The target was the nucleoid-associated protein CMJ40_04530 from a Phycisphaerae bacterium, possibly just one domain of it: MMFDGLKNMAGMASMMKDLPKMQARLEQMKQELSSIRVEAETGGGAVRVIATGDMNVESVKIDPAMMASLVNADSPDDHRMAEELVAGAVRAAMERAREAAKTHLSNAASEMGLPIPPGGLLGP

The starting design was a 63-residue minibinder with three helices: PSEFFEEAEREFAEFLRENGFDDEEFEDFLKRSGVEFSDELDSEEFQNMLVLLIVQFELRRRR

The site was largely hydrophobic and rich in methionine. Binder helices 1 and 2 lay against the target's N-terminal stretch, while helix 3 ran past target M22, R25 and M29 toward its C-terminal loop. Every structure and outcome here came from prediction, and none was measured at the bench. Each step was compared with the baseline, the best design up to that point.

The first step changed E to Q at position 7, F to S at 15, D to E at 39 and F to R at 46. Binder E7 and D39 only grazed the target, but F15 rested on target L19, M22 and Q23, and F46 on target L6, N8, G11 and M12. The variant ranked far worse. It could not be placed reliably, probably because two hydrophobic anchors had turned polar.

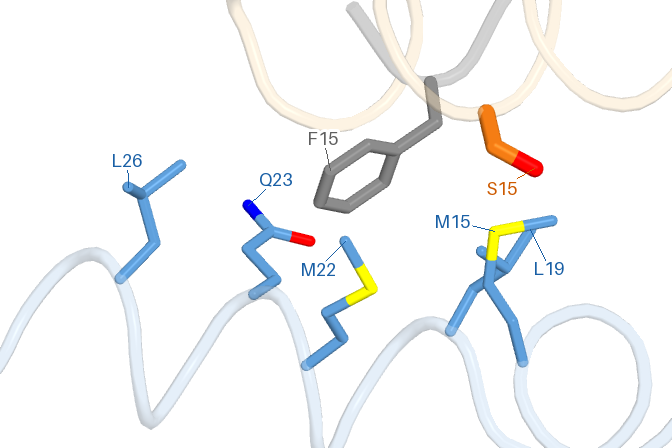
F to S at position 15, overlaid on the baseline pose near target L19, M22 and Q23, with the old side chain gray, the new one orange and target residues blue. In every panel, a dashed line is a polar contact in that particular model; only those that persist from model to model count as bonds in the text.

Next came E to P at position 27, F to P at 37, E to R at 44 and L to R at 59. The old residues touched, in order, target M2 and F3, G5 and L6, R25 through a salt bridge, and L33 and D54. Predicted binding was greatly reduced, and no dependable pose emerged. Proline lacks the backbone NH needed for helical and other hydrogen bonds, and arginine at 44 could repel target R25, so there were several suspects.

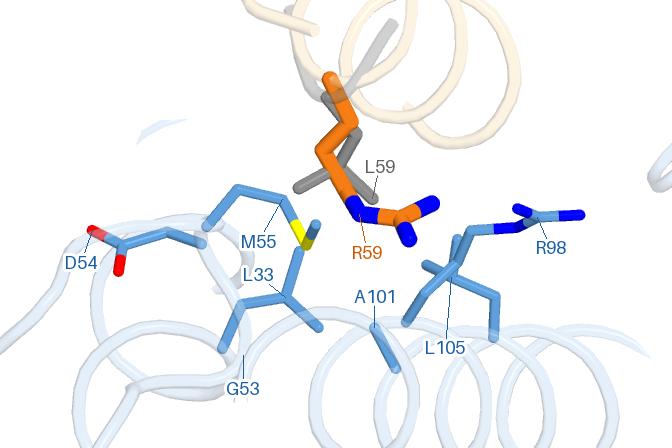
L to R at position 59, with target L33, D54, R98 and L105.

Step 3 substituted E to A at position 27, S to G at 43, Q to A at 56 and R to K at 62. Binder E27 lay on target M2 and F3, S43 brushed target A10, G11 and S14, Q56 met target L122, and R62 had no steady partner. This design ranked better and became the baseline. Binder A27 and G43 kept the old contacts, A56 added target L121, and K62 met target M55 and hydrogen-bonded to the backbone of D54. Alanine may suit these greasy patches better than polar side chains, though no substitution was isolated.

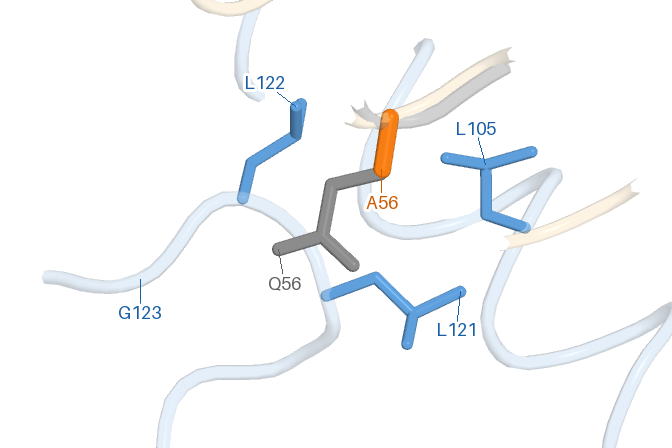
Q to A at position 56, with target L121 and L122.

Step 4 tried E to V at position 9, F to T at 15, K to I at 31 and E to A at 36. Binder E9 lay along target M1 to F3, hydrogen-bonding to the backbone of M2 and F3, and F15 now also reached target L26. Binder K31 and E36 made little or no contact. The set was computed to be highly unfavorable, leaving the pose uncertain. Losing the glutamate's hydrogen bonds and the aromatic ring seemed the likeliest causes.

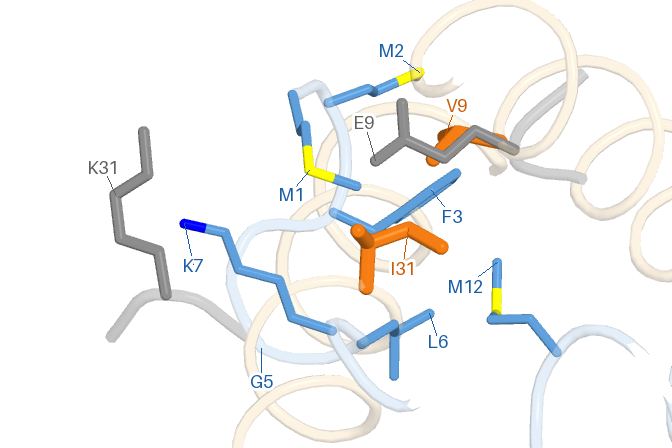
E to V at position 9 and K to I at 31, overlaid on the baseline pose, with target M1, M2 and F3.

In step 5, the substitutions were A to Y at position 8, L to K at 41, E to S at 44 and L to M at 50. The outgoing residues engaged, respectively, target M12 and M16, N8 by a backbone hydrogen bond, R25 by a salt bridge, and L6 and M22. Predicted binding was reduced. Binder Y8 spread onto target M9 and A13, and M50 added target M15, but the bond from position 41 vanished and S44 offered only hydrogen bonds to target R25. Binder F4 also lost target M12 and A13, so the tyrosine may simply have displaced its neighbor.

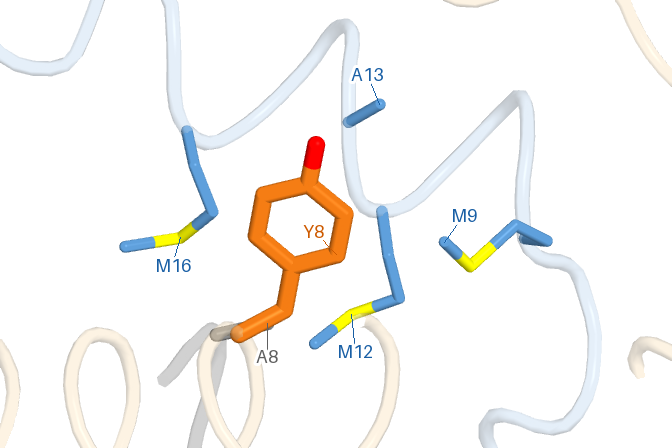
A to Y at position 8, with target M9, M12, A13 and M16.

Step 6 brought D to P at position 23, M to Q at 49, L to V at 52 and R to M at 63. Binder D23 touched target M2, M49 target L114, and L52 target A109 and L121, while R63 sat near the like-charged target R98. The combination was computed to be favorable and was carried forward. Binder Q49 hydrogen-bonded to the backbone of target M112 and G113, V52 met target M29, A109, M112 and L114, and P23 made only light contact. Binder M63 lay on target R98 and L122. The new bonds and the relief of charge repulsion plausibly helped.

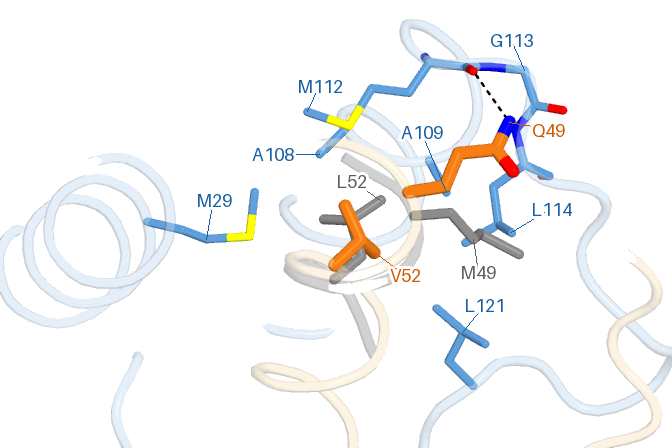
L to V at position 52 and M to Q at 49, with target M29, A109, M112, G113 and L114.

Then came E to R at position 7, F to V at 15, A to L at 27 and F to M at 37. Binder E7 skimmed target M16, F15 spanned target L19 to L26, A27 met target M2 and F3, and F37 covered target G5 and L6. The design ranked worse. Binder L27 kept its partners, but R7 lost contact, M37 held on loosely, and V15 retained only target L19. Valine was probably too short to replace the ring.

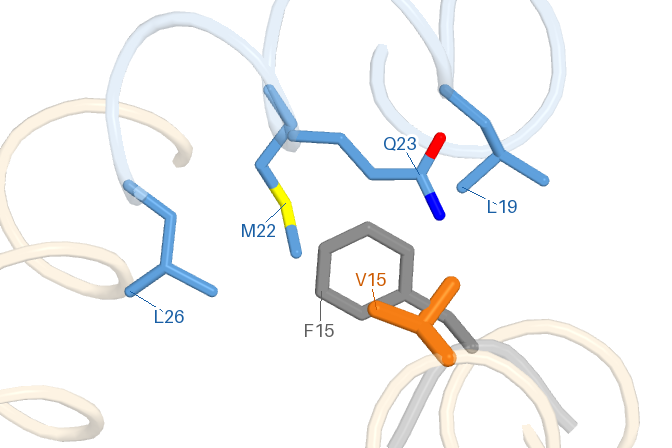
F to V at position 15, with target L19, M22, Q23 and L26.

Step 8 changed F to M at position 5, N to Y at 19, Q to V at 47 and L to F at 53. Binder F5 touched target M1, K7, M9 and M12, and L53 target L114. Binder N19 hydrogen-bonded to target Q23, and Q47 to target D18 and R25. Predicted binding was essentially unchanged, so the baseline stayed. Binder M5 kept target M9 and M12, Y19 bonded to target E27, V47 gave up the polar contacts, and F53 moved to target L121. Gains and losses may have balanced.

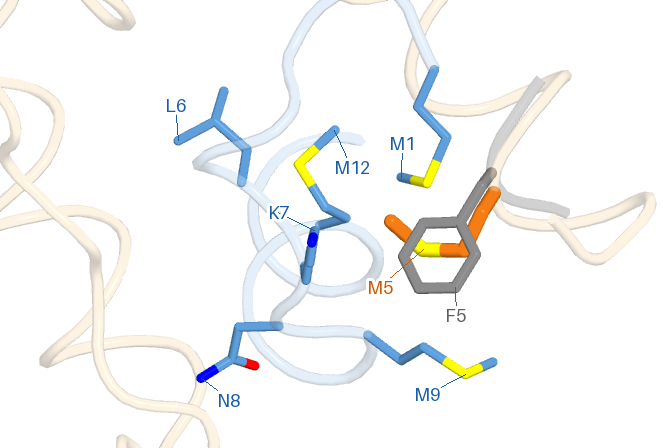
F to M at position 5, with target M1, K7, M9 and M12.

Step 9 made two conservative substitutions, S to T at position 33, which grazed target P117, and I to L at 54, which rested on target L26. The result ranked about level with the baseline and was not kept. Binder T33 and L54 touched the target only lightly, suggesting some tolerance for similar side chains there.

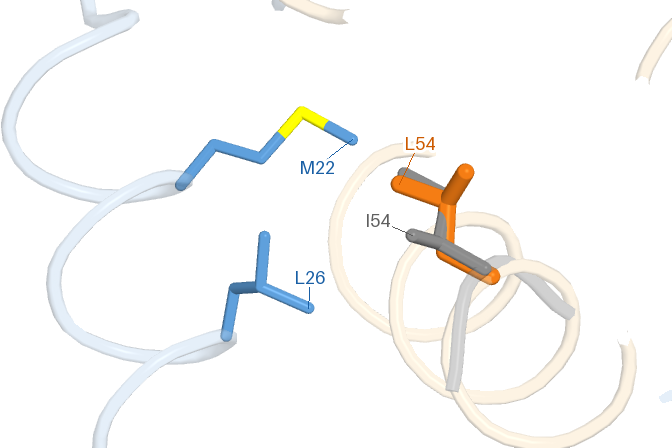
I to L at position 54, with target M22 and L26.

In step 10, E went to I at position 9, A to Q at 27, L to F at 50 and E to F at 58. Binder E9 and A27 flanked target M2 and F3, L50 met target L6 and M22, and E58 formed a salt bridge with target K30. Predicted binding fell sharply. Binder Q27 gained a bond to the backbone of target F3, and F50 traded target M22 for M15. However, I9 could not hydrogen-bond through its side chain and F58 lost contact, so the missing glutamates probably mattered.

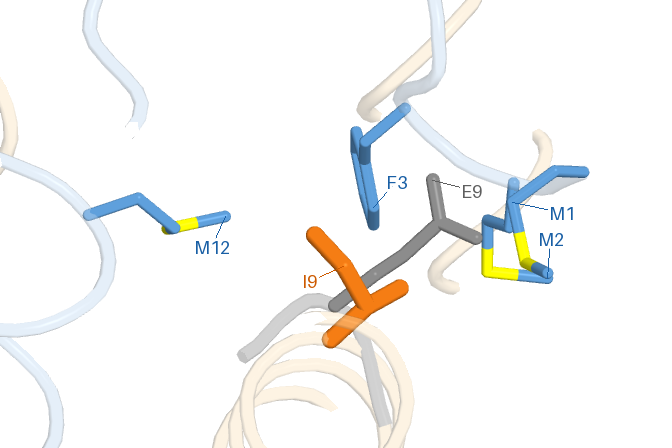
E to I at position 9, with target M1, M2 and F3.

Step 11 combined A to M at position 8, E to Y at 9, V to E at 52 and L to V at 53. Binder A8 touched target M12 and M16, E9 held the target's N-terminal backbone, V52 sat among target M29, A109, M112 and L114, and L53 met target L114. These were computed to be unfavorable. Binder M8 added target A13 and V53 shifted to target L121, but Y9 lacked the hydrogen bonds and E52 reached only target A108 and A109. A charge in that nonpolar pocket was likely costly.

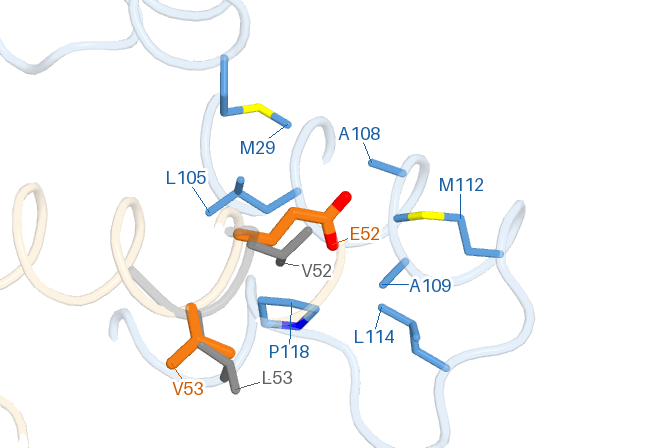
V to E at position 52 and L to V at 53, with target M29, A108, A109, M112 and L114.

For step 12, the substitutions were N to Q at position 19, E to Q at 44, F to L at 46 and L to F at 59. Binder N19 bonded to target Q23, E44 paired with target R25, F46 lay between target L6 and M12, and L59 touched target L33, D54, L105 and L122. The ranking hardly moved, and the baseline stood. Binder Q19 stayed beside target Q23, Q44 bonded to target K21, L46 kept most of its patch, and F59 reached target M55, R98 and A101. Preserving each position's polar or hydrophobic character apparently sufficed.

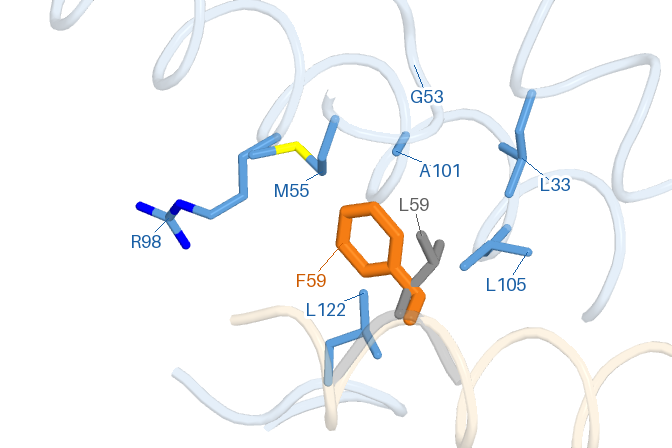
L to F at position 59, with target L33, M55, R98, A101 and L122.

Step 13 took F to L at position 15, L to W at 16, Q to R at 49 and E to K at 58. The originals engaged, in turn, the target patch around M22, target F3, the backbone of target M112 and G113, and target K30. This variant ranked much worse. Binder W16 and R49 preserved their contacts, but L15 merely brushed target L19 and Q23, and K58 had no stable partner. The lost ring and reversed charge were the probable reasons.

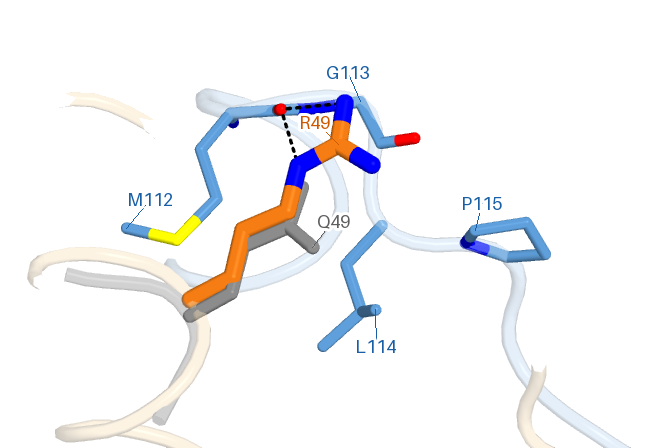
Q to R at position 49, with target M112, G113 and L114.

Step 14 paired F to A at position 4 with V to L at 52. Binder F4 covered target M9, M12, A13 and M16, and V52 occupied the pocket by target M29 and A109. Predicted binding was improved, and both were adopted. The restored L52 reached further, adding target L105, A108 and L121, which suggested a fuller fit and that step 6 had gained from its other substitutions. Binder A4 made no steady contact, so the contacts did not explain any benefit from it.

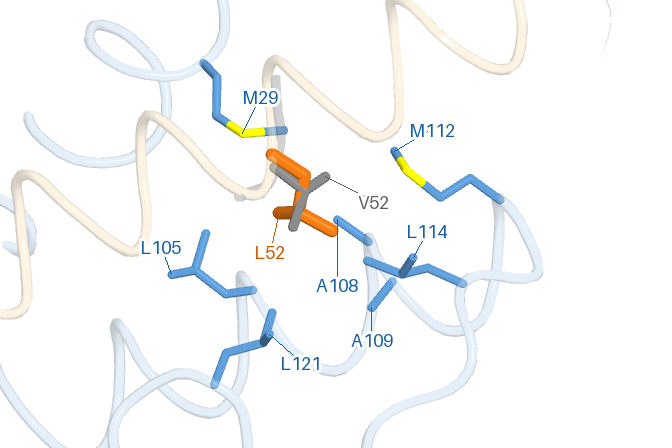
V to L at position 52, with target M29, L105, A108, A109, M112 and L121.

Step 15 changed E to A at position 11, beside target M16, and E to T at 40, which had no regular partner. The pair was computed to be neutral and was left behind. Binder A11 still touched target M16 and T40 stayed free, so neither charge appeared important.

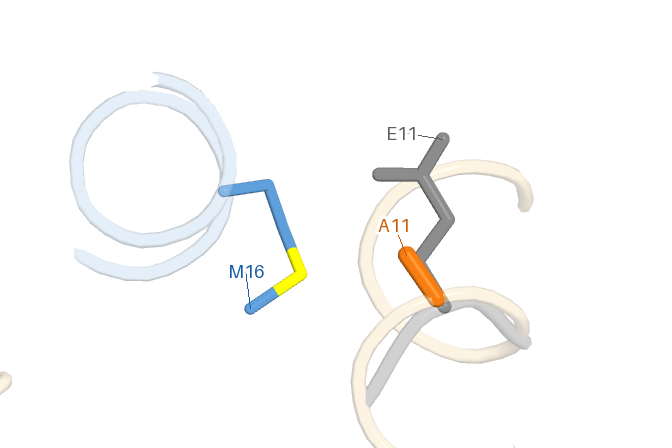
E to A at position 11, with target M16.

Step 16 substituted E to R at position 9, N to V at 19, F to W at 46 and E to I at 58. Binder E9 bonded to the backbone of target M2 and F3, N19 to target Q23, and E58 to target K30, while F46 sat among target L6, M12 and M15. Predicted binding was strongly reduced. Binder W46 kept its contacts and R9 found a salt bridge with target D4, but R9 lost target F3, and V19 and I58 only grazed the surface. The lost polar pairings probably outweighed the new one.

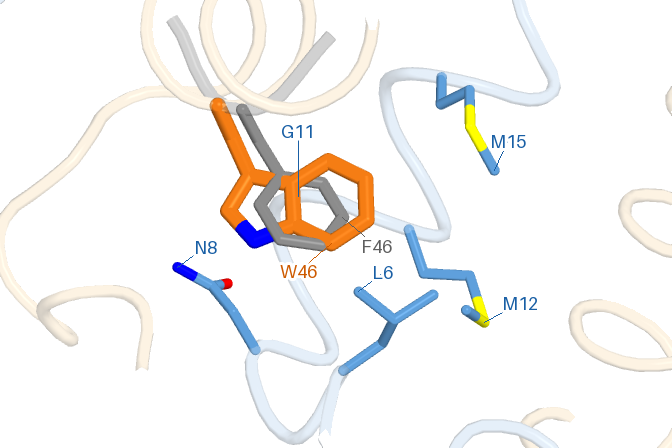
F to W at position 46, with target L6, N8, G11, M12 and M15.

The best design was the one from step 14, which ranked far better than the start and had a confidently predicted interface: PSEAFEEAEREFAEFLRENGFDPEEFADFLKRSGVEFSDELDGEEFQNQLVLLIVAFELRRKM

It carried F to A at position 4, D to P at 23, E to A at 27, S to G at 43, M to Q at 49, Q to A at 56, R to K at 62 and R to M at 63.

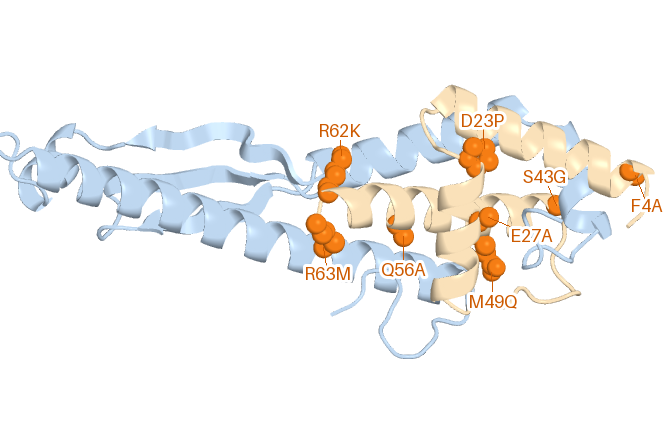
The final complex, with the target pale blue, the binder pale orange and side chains that differ from the start as orange spheres.

So what did this target want? The predictions favored a broad hydrophobic face, with binder F5, F12, F46 and L50 against the target's N-terminal methionines and L6, F15 over target M22 and L26, and L52 in the pocket between target M29 and M112. Leucine seemed acceptable at 46, and phenylalanine at 59. The favored designs also had alanine at 27 and 56, Q49 and K62 bonding to target backbone, and an uncharged residue at 63 beside target R98.

Two binder glutamates stood out, E9 holding the backbone of target M2 and F3, and E58 pairing with target K30. Every variant that replaced E9, F15 or E58 ranked worse, although always alongside other substitutions. The predictions therefore favored keeping those three, and avoiding charges at hydrophobic positions 46, 52 and 59 and prolines at 27 and 37.